The target is a YqgE/AlgH family protein from a Verrucomicrobiota bacterium.

Target sequence: MDASKDDITNLSGNLLVAHPALRDPNFRRSILFISAHGAEIGALGVIINRPTNLCLADLATSEMADGLERVAVFHGGPVGSQDVSLLCFRWLKESMVVQANVGVEEAAAVLRAGSGEIRAYRGYAGWSPGQLESELQQHAWIVLPAQQEVFAEVNDGQQLWYRTVSRLGPAFHLLAQAPDDPSLN

Starting minibinder sequence: MELSPAELVLRLLRAKFQDKDDDKALYYLVQVSEKSGLPVEKFIEEFKLDITIEEVEEYKARQ

Backbone model:
């Protein structure tokens, strides 16, 4: 517990689940996948539970290769509104592998082979060095390993967030029901 | 109007981690445990409140 600063120096490959009390409208009730994190570089991630209902074909500036037209697009974060990145995830028996920043040729090959699922993220979230660690110490985020249940169904991103928080325990289940009424704070 | 269990948890967490007011945190901990029916241990464990059962019992005895 008290060694959390040293223990949280690299969260790449993990999820950040927004604490129910987090009020920043960019991240309220969000779940993020962290693609990079280091003490001197900061962190990068994408919101995984905010679908846009668009496909890559709908993006006017896409130079993506053929075979990616139907890849679903998510709102990945408030920074870099023109940046698109690809995540690949595969179900390997009872495990799940998530690969960030997949190139367009590899993504197309995954889809042709039927060996995984590809999702696109427009925009991202960024943290300056030390910033994510400070936010964790302030209890803004709950860290979870990447797991299939969080990625499997995202038609309702707030419901996915609610289920994810509720599975952490009965006290978290109560907290997840909290209203957004600032007069109670 | 009475606070819901969820609203009591929010006040508990604010008292403990933002205000750093242990008596207020104990108050809301007891209130939410009684209203929700969950034992105080669940809130202590899940939210890592660093509150002992002895502290809770001493608080309740003072009331």
């Amino acid at each position: 517990m008290d060694a959390s600063k040293d223990d949280i120096t690299n969260l790449s490959g993990n999820l950040l689940v927004a604490h129910p009390a987090l009020r920043d409208p960019n991240f309220r009730r969000s779940i993020l996948f962290i693609s990079a994190h280091g003490a001197e570089i900061g962190a990068l991630g994408v919101i995984i539970n905010r679908p846009t209902n668009l496909c890559l074909a709908d993006l006017a500036t896409s130079e993506m290769a053929d075979g990616l037209e139907r890849v679903a697009v998510f709102h990945g974060g408030p920074v870099g509104s023109q940046d698109v990145s690809l995540l690949c995830f595969r179900w390997l028996k009872e495990s799940m592998v998530v690969q960030a920043n997949v190139g367009v040729e590899e993504a197309a090959a995954v889809l042709r082979a039927g060996s995984g699922e590809i999702r696109a993220y427009r925009g991202y979230a960024g943290w300056s060095p030390g910033q994510l660690e400070s936010e964790l110490q302030q209890h803004a985020w709950i860290v979870l390993p990447a797991q299939q249940e969080v990625f499997a169904e995202v038609n309702d991103g707030q419901q996915l967030w609610y289920r994810t928080v509720s599975r952490l325990g009965p006290a978290f289940h109560l907290l997840a029901q909290a209203p957004d009424d600032p007069s109670l704070n | 109007m009475e606070l819901s269990p969820a609203e009591l948890v929010l006040r508990l967490l604010r008292a403990k981690f933002q205000d750093k007011d242990d008596d207020k945190a104990l108050y809301y901990l007891v209130q939410v445990s009684e209203k929700s029916g969950l034992p105080v241990e669940k809130f202590i464990e899940e939210f890592k409140l660093d509150i002992t059962i002895e502290e809770v019992e001493e608080y309740k005895a003072r009331q």

Every gain, loss and tie described here, like every structure, is computed rather than measured.

## Variant 1: E46L

In the starting design, our first template, Glu46 of helix 3 rests against the target's Gly169, Ala171 and Phe172 and hydrogen-bonds to the backbone of Ala171 and Phe172. What happens when it becomes leucine?

Prediction: Predicted affinity falls sharply, and the binder no longer has a reliable placement on the target. Leucine's side chain cannot accept hydrogen bonds, so the likely cause is the lost link to the target's backbone. The template keeps Glu46.

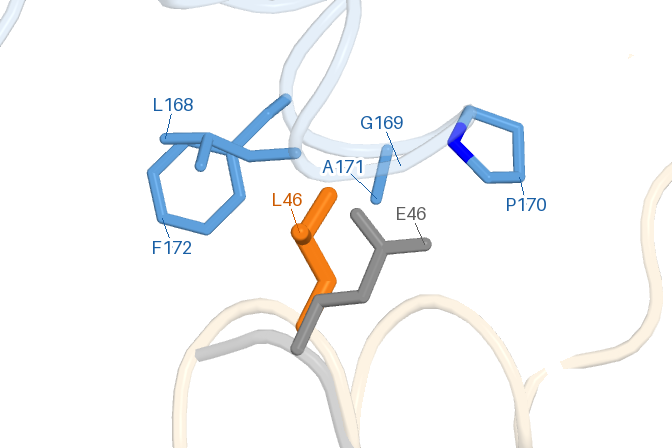
E46L laid onto the template's pose, with the old side chain in gray, the new one in orange and target residues Leu168 to Phe172 in blue. Each close-up shows one of several predicted models, with close polar atoms joined by dashes; some don't hold up in repeat predictions, and the text doesn't count them.

## Variant 2: K48R

The binder's Lys48 lies in a loop and has no lasting contact with the target. Does arginine, another positive residue, make a difference?

Prediction: The variant scores about level with the template, so Lys48 stays. Arg48 reaches the target's Asp2, while the binder's Leu10 and Arg14 lose touch with target residues Ala21 and Asn185, respectively. These shifts may simply cancel.

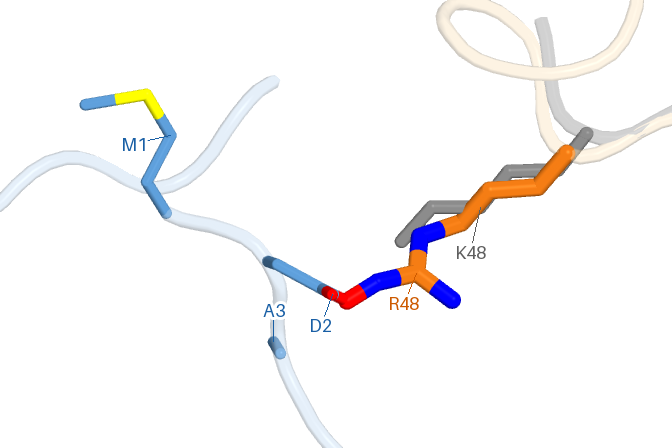
K48R beside the target's Met1, Asp2 and Ala3.

## Variant 3: V9A

Val9, in the binder's helix 1, leans on the target's Leu175. What does shortening it to alanine do?

Prediction: The variant comes out ahead in the prediction and becomes the template. Ala9 only grazes the target's Leu174 and Leu175, and the binder's Leu38 loses its contact with Leu174. The contacts alone don't explain the gain, though a smaller side chain may let helix 1 settle more comfortably against these leucines.

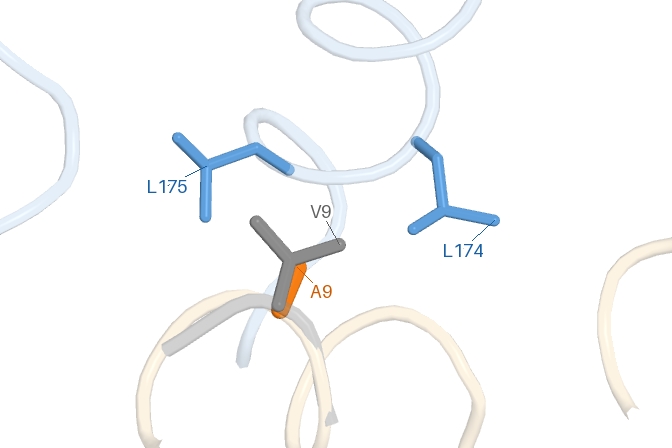
V9A with the target's Leu174 and Leu175.

## Variant 4: A9L

The binder's Ala9 now just brushes the target's Leu174 and Leu175. How does leucine fare in its place?

Prediction: This is a poorer predicted binder, and Ala9 stays. Leu9 does press against both target leucines, and the binder's Phe47 picks up the target's His19. However, binder Ala6 loses target Gln177, and binder Glu46 loses target Pro170. With alanine ahead of both valine and leucine, the spot seems tight enough that bulk disturbs the surrounding fit.

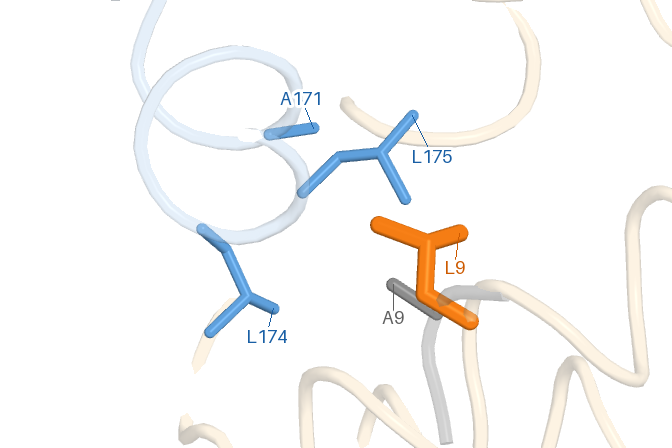
A9L with the target's Ala171, Leu174 and Leu175.

## Variant 5: L3T

Leu3, in the loop that begins the binder, lies against the target's Asn185. What if it becomes the smaller, more polar threonine?

Prediction: Predicted affinity hardly moves, and the change is not kept. Thr3 finds no regular partner, and the binder's Glu7 slips away from the target's Pro179. Neither lost contact appears to contribute much.

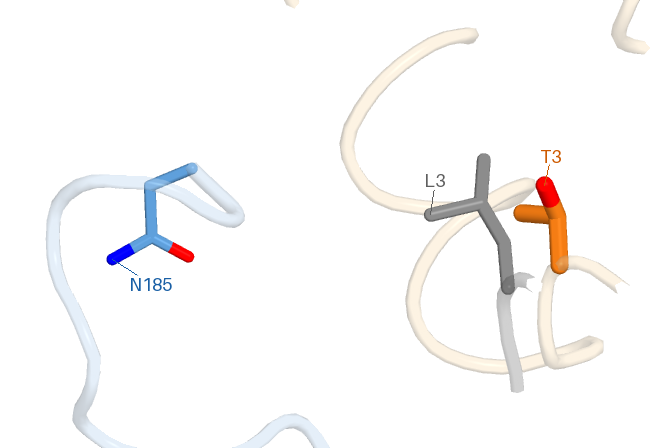
L3T near the target's Asn185.

## Variant 6: L13I

Leu13 of the binder's helix 1 touches the target's Leu175. Does isoleucine, equal in size but branched closer to the backbone, behave differently?

Prediction: The variant scores above the template, so L13I joins V9A. Ile13 sits against the target's His19 in place of Leu175. Both side chains are hydrophobic, so shape is the probable explanation: leucine's branched tip may be an awkward fit here.

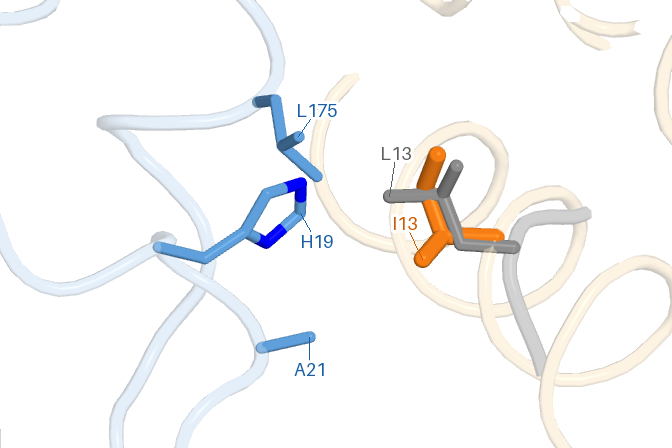
L13I with the target's His19, Ala21 and Leu175.

## Variant 7: Q18E

Farther along the binder's helix 1, Gln18 makes glancing contact with the target's Arg23. What comes of swapping it for glutamate?

Prediction: Predicted affinity rises by a wide margin, and the template now carries V9A/L13I/Q18E. Glu18 forms a salt bridge with Arg23. The binder's Arg14 also comes to rest against Arg23 and hydrogen-bonds to the backbone of the target's Ala21. Glutamate keeps glutamine's shape while adding a negative charge, which probably attracts Arg23 and may help these arginines tolerate each other.

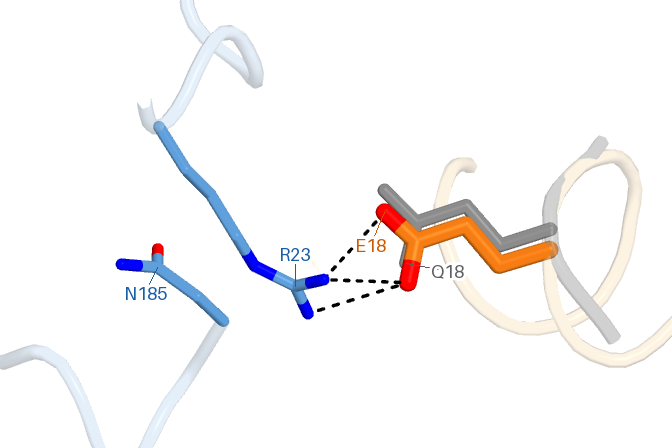
Q18E with the target's Arg23 and Asn185.

## Variant 8: M1Q

Met1, at the very tip of the binder, makes no consistent contact with the target. Does glutamine there alter anything?

Prediction: The two designs are roughly tied in the prediction, and the template is unchanged. Gln1 doesn't engage the target either, which suggests that this position lies outside the working interface.

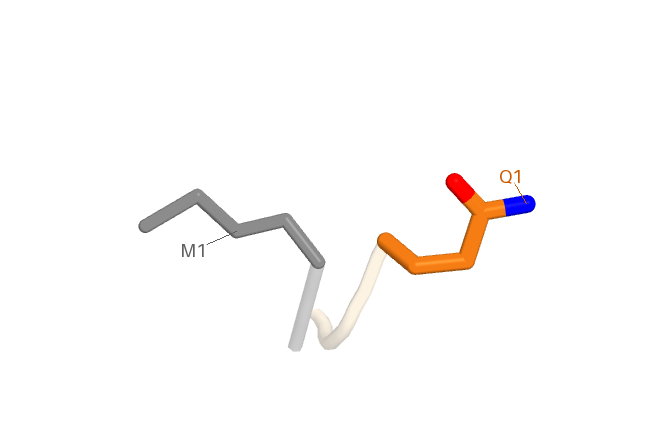
M1Q, with no target residue near enough to be drawn.

## Variant 9: E18L

The binder's Glu18 is paired with the target's Arg23 in a salt bridge. What happens with leucine instead?

Prediction: The variant comes out behind in the prediction, so Glu18 remains. Leu18 has no stable contact with the target, and the binder's Arg14 loses its hydrogen bond to the backbone of target Ala21. Glutamate now leads both a polar and a hydrophobic neutral residue, pointing to charge as the useful property.

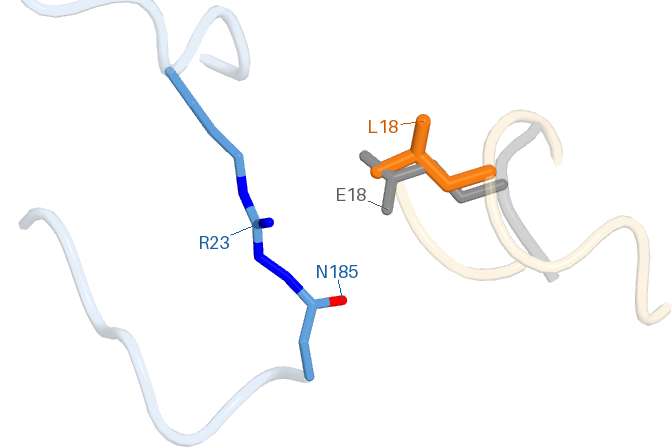
E18L with the target's Arg23 and Asn185.

## Variant 10: E7A

Glu7, early in the binder's helix 1, rests on the target's Pro179. What is the effect of cutting it back to alanine?

Prediction: Predicted affinity stays about the same, and the template keeps Glu7. Ala7 only skims the target's Asn185. Proline offers glutamate no charge to pair with, so the original contact was probably worth little.

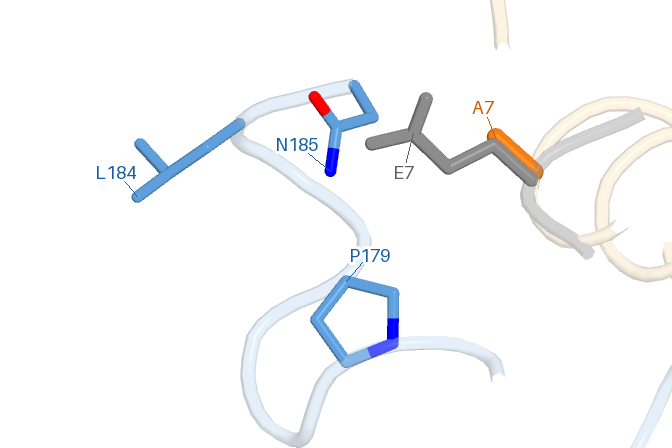
E7A with the target's Pro179, Leu184 and Asn185.

## Variant 11: K42L

Lys42 of the binder's helix 3 lightly touches the target's Pro170 and Ala171. How does leucine compare?

Prediction: It scores on a par with the template and is not adopted. Leu42 settles against Pro170, and the binder's Ala6 gains contact with the target's Leu174. The extra nonpolar contact brings no clear benefit, perhaps because it sits at the exposed rim of the interface.

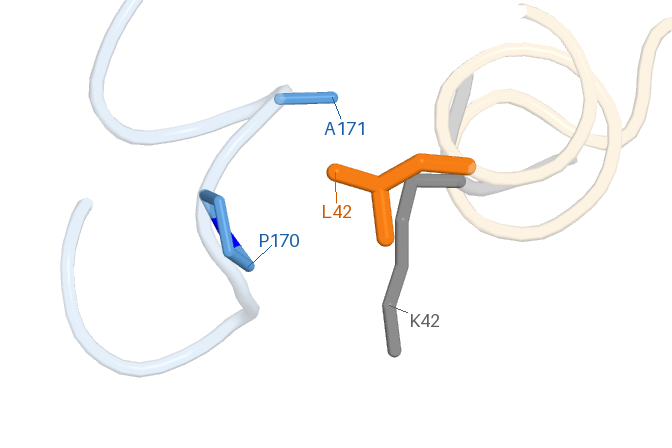
K42L with the target's Pro170 and Ala171.

## Variant 12: I13A

In the current template, the binder's Ile13 contacts both His19 and Leu175 of the target. What if it shrinks to alanine?

Prediction: The variant is about as good a predicted binder as the template, which retains Ile13. Ala13 scarcely reaches His19, while the binder's Ala6 picks up the target's Leu174. This hints that the earlier gain from L13I owed more to removing leucine than to isoleucine's own contacts.

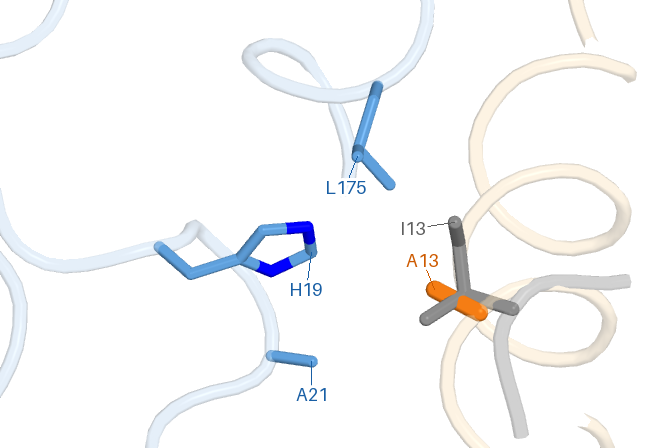
I13A with the target's His19, Ala21 and Leu175.

## Variant 13: E46Y

The binder's Glu46 lies along target residues Gly169 to Phe172, hydrogen-bonding to the backbone of Ala171 and Phe172. How does tyrosine do here?

Prediction: It scores far below the template, and Glu46 stays. Tyr46 covers the same target residues but makes none of those hydrogen bonds, and the binder's Ile13 loses the target's Leu175. Ala171 and Phe172 sit at the start of a helix, where backbone NH groups are typically exposed. A negative carboxylate suits such a site, and an aromatic ring's contact apparently cannot replace it.

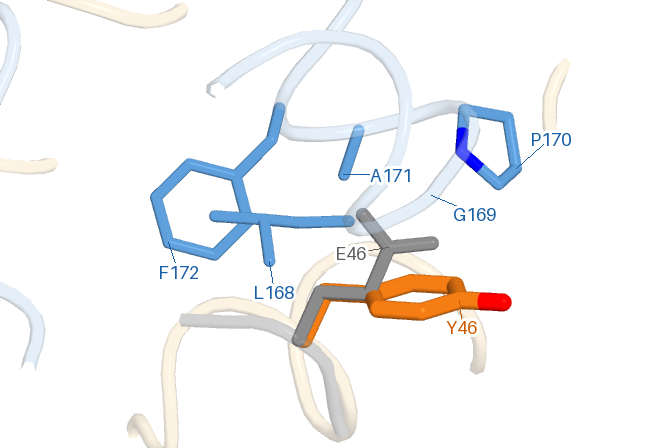
E46Y with target residues Leu168 to Phe172.

## Variant 14: E46I

With the binder's Glu46 still bonded to the backbone of the target's Ala171 and Phe172, what does a change to isoleucine bring?

Prediction: The result is a much poorer predicted binder, with no trustworthy bound arrangement, and it is set aside. Isoleucine has neither a charge nor a side-chain acceptor, so it presumably leaves the start of the target's helix without a partner.

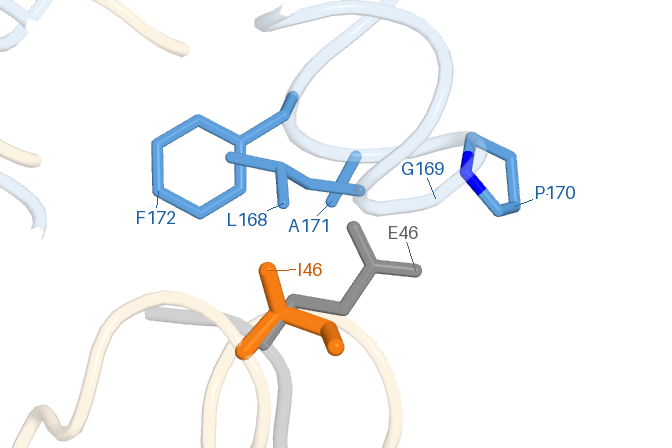
E46I with target residues Leu168 to Phe172.

## Variant 15: E46L

The template has gained V9A/L13I/Q18E since leucine first replaced Glu46, which still hydrogen-bonds to the target's Ala171 and Phe172. How does E46L play out in this setting?

Prediction: Predicted affinity again falls steeply, and where the binder sits becomes uncertain. The improvements in helix 1 seem unable to make up for the missing backbone hydrogen bonds. Glu46 is kept.

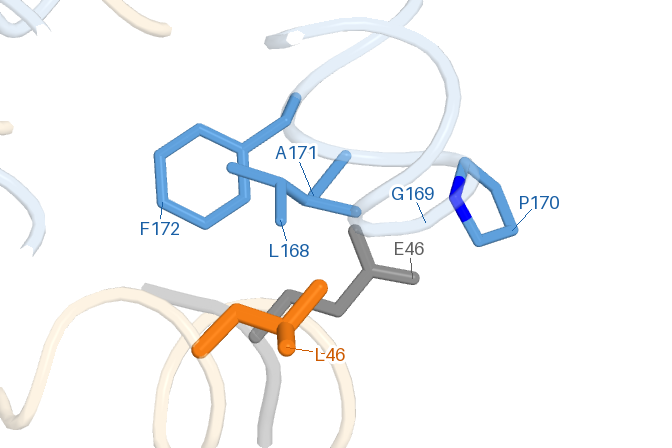
E46L in the later template, with target residues Leu168 to Phe172.

## Variant 16: A6G

Ala6, in the binder's helix 1, nestles against the target's Gln177 and Ala178. What follows when glycine takes away its methyl group?

Prediction: The variant comes out about even in the prediction, and Ala6 stays. Gly6 makes only faint contact with the target's Leu174, Leu175 and Ala178, so the methyl group appears to be dispensable.

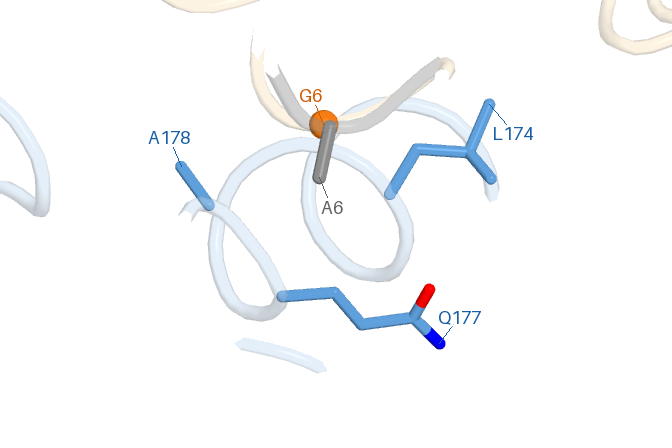
A6G with the target's Leu174, Gln177 and Ala178.

## Variant 17: L10D

Leu10 of the binder's helix 1 sits among the target's Ala21, Leu175 and Ala178. What does aspartate do in this position?

Prediction: Predicted affinity falls, and the template keeps Leu10. Asp10 just grazes Leu175. The binder's Arg14 loses its hydrogen bond to target Ala21 and its contact with target Arg23, and binder Glu7 leaves target Pro179. New contacts from the binder's Ile13, Phe17 and Lys48 to the target's Ala21, His19 and His139, respectively, do not compensate. A short, charged side chain is probably costly in this nonpolar patch.

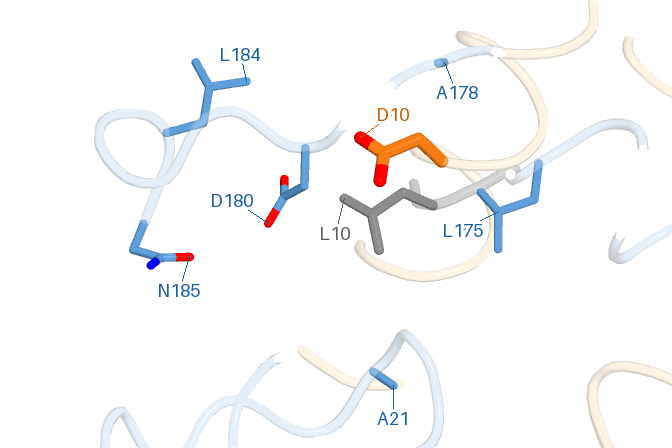
L10D with nearby target residues, including Ala21, Leu175 and Ala178.

## What the target wants

The best design overall is V9A/L13I/Q18E, a far better predicted binder than the starting design, with a confidently modelled interface.

Final sequence: MELSPAELALRLIRAKFEDKDDDKALYYLVQVSEKSGLPVEKFIEEFKLDITIEEVEEYKARQ

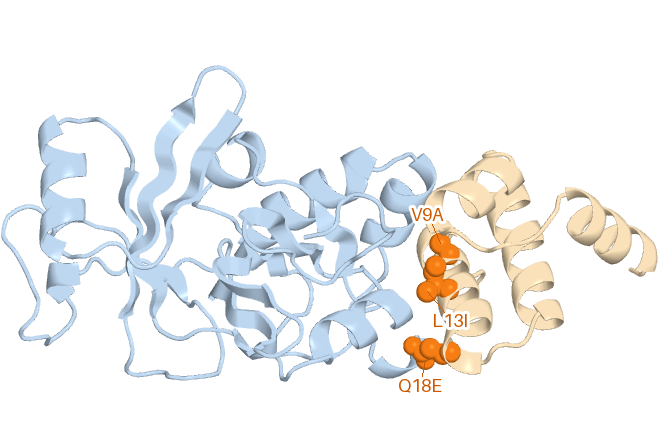
The final complex, with the target in pale blue, the binder in pale orange and the side chains changed by V9A/L13I/Q18E as orange spheres.

Above all, the predictions favor two well-placed glutamates on the binder. Glu46 accepts backbone hydrogen bonds from the target's Ala171 and Phe172, and leucine, isoleucine and tyrosine all score far below it. Glu18 pairs with the target's Arg23 and comes out ahead of both glutamine and leucine.

Between them, the predictions favor a nonpolar face fitted around the target's Leu174 and Leu175. On the binder, that means a small alanine at position 9 and a hydrophobic leucine at 10. Position 13 prefers isoleucine to leucine, though alanine does about as well as isoleucine. The binder's Pro5, Leu38, Phe43 and Phe47 also line this target helix, and its Phe17 meets the target's His139, but no variant tests them.

The things to avoid are losing either glutamate, adding bulk at position 9 and putting aspartate at 10. The changes tried at binder positions 1, 3, 6, 7, 42 and 48 leave predicted affinity about where it was, even when they add contacts. For this target, the predictions reward matched charge, backbone hydrogen bonds and an uncrowded fit more than extra contact alone.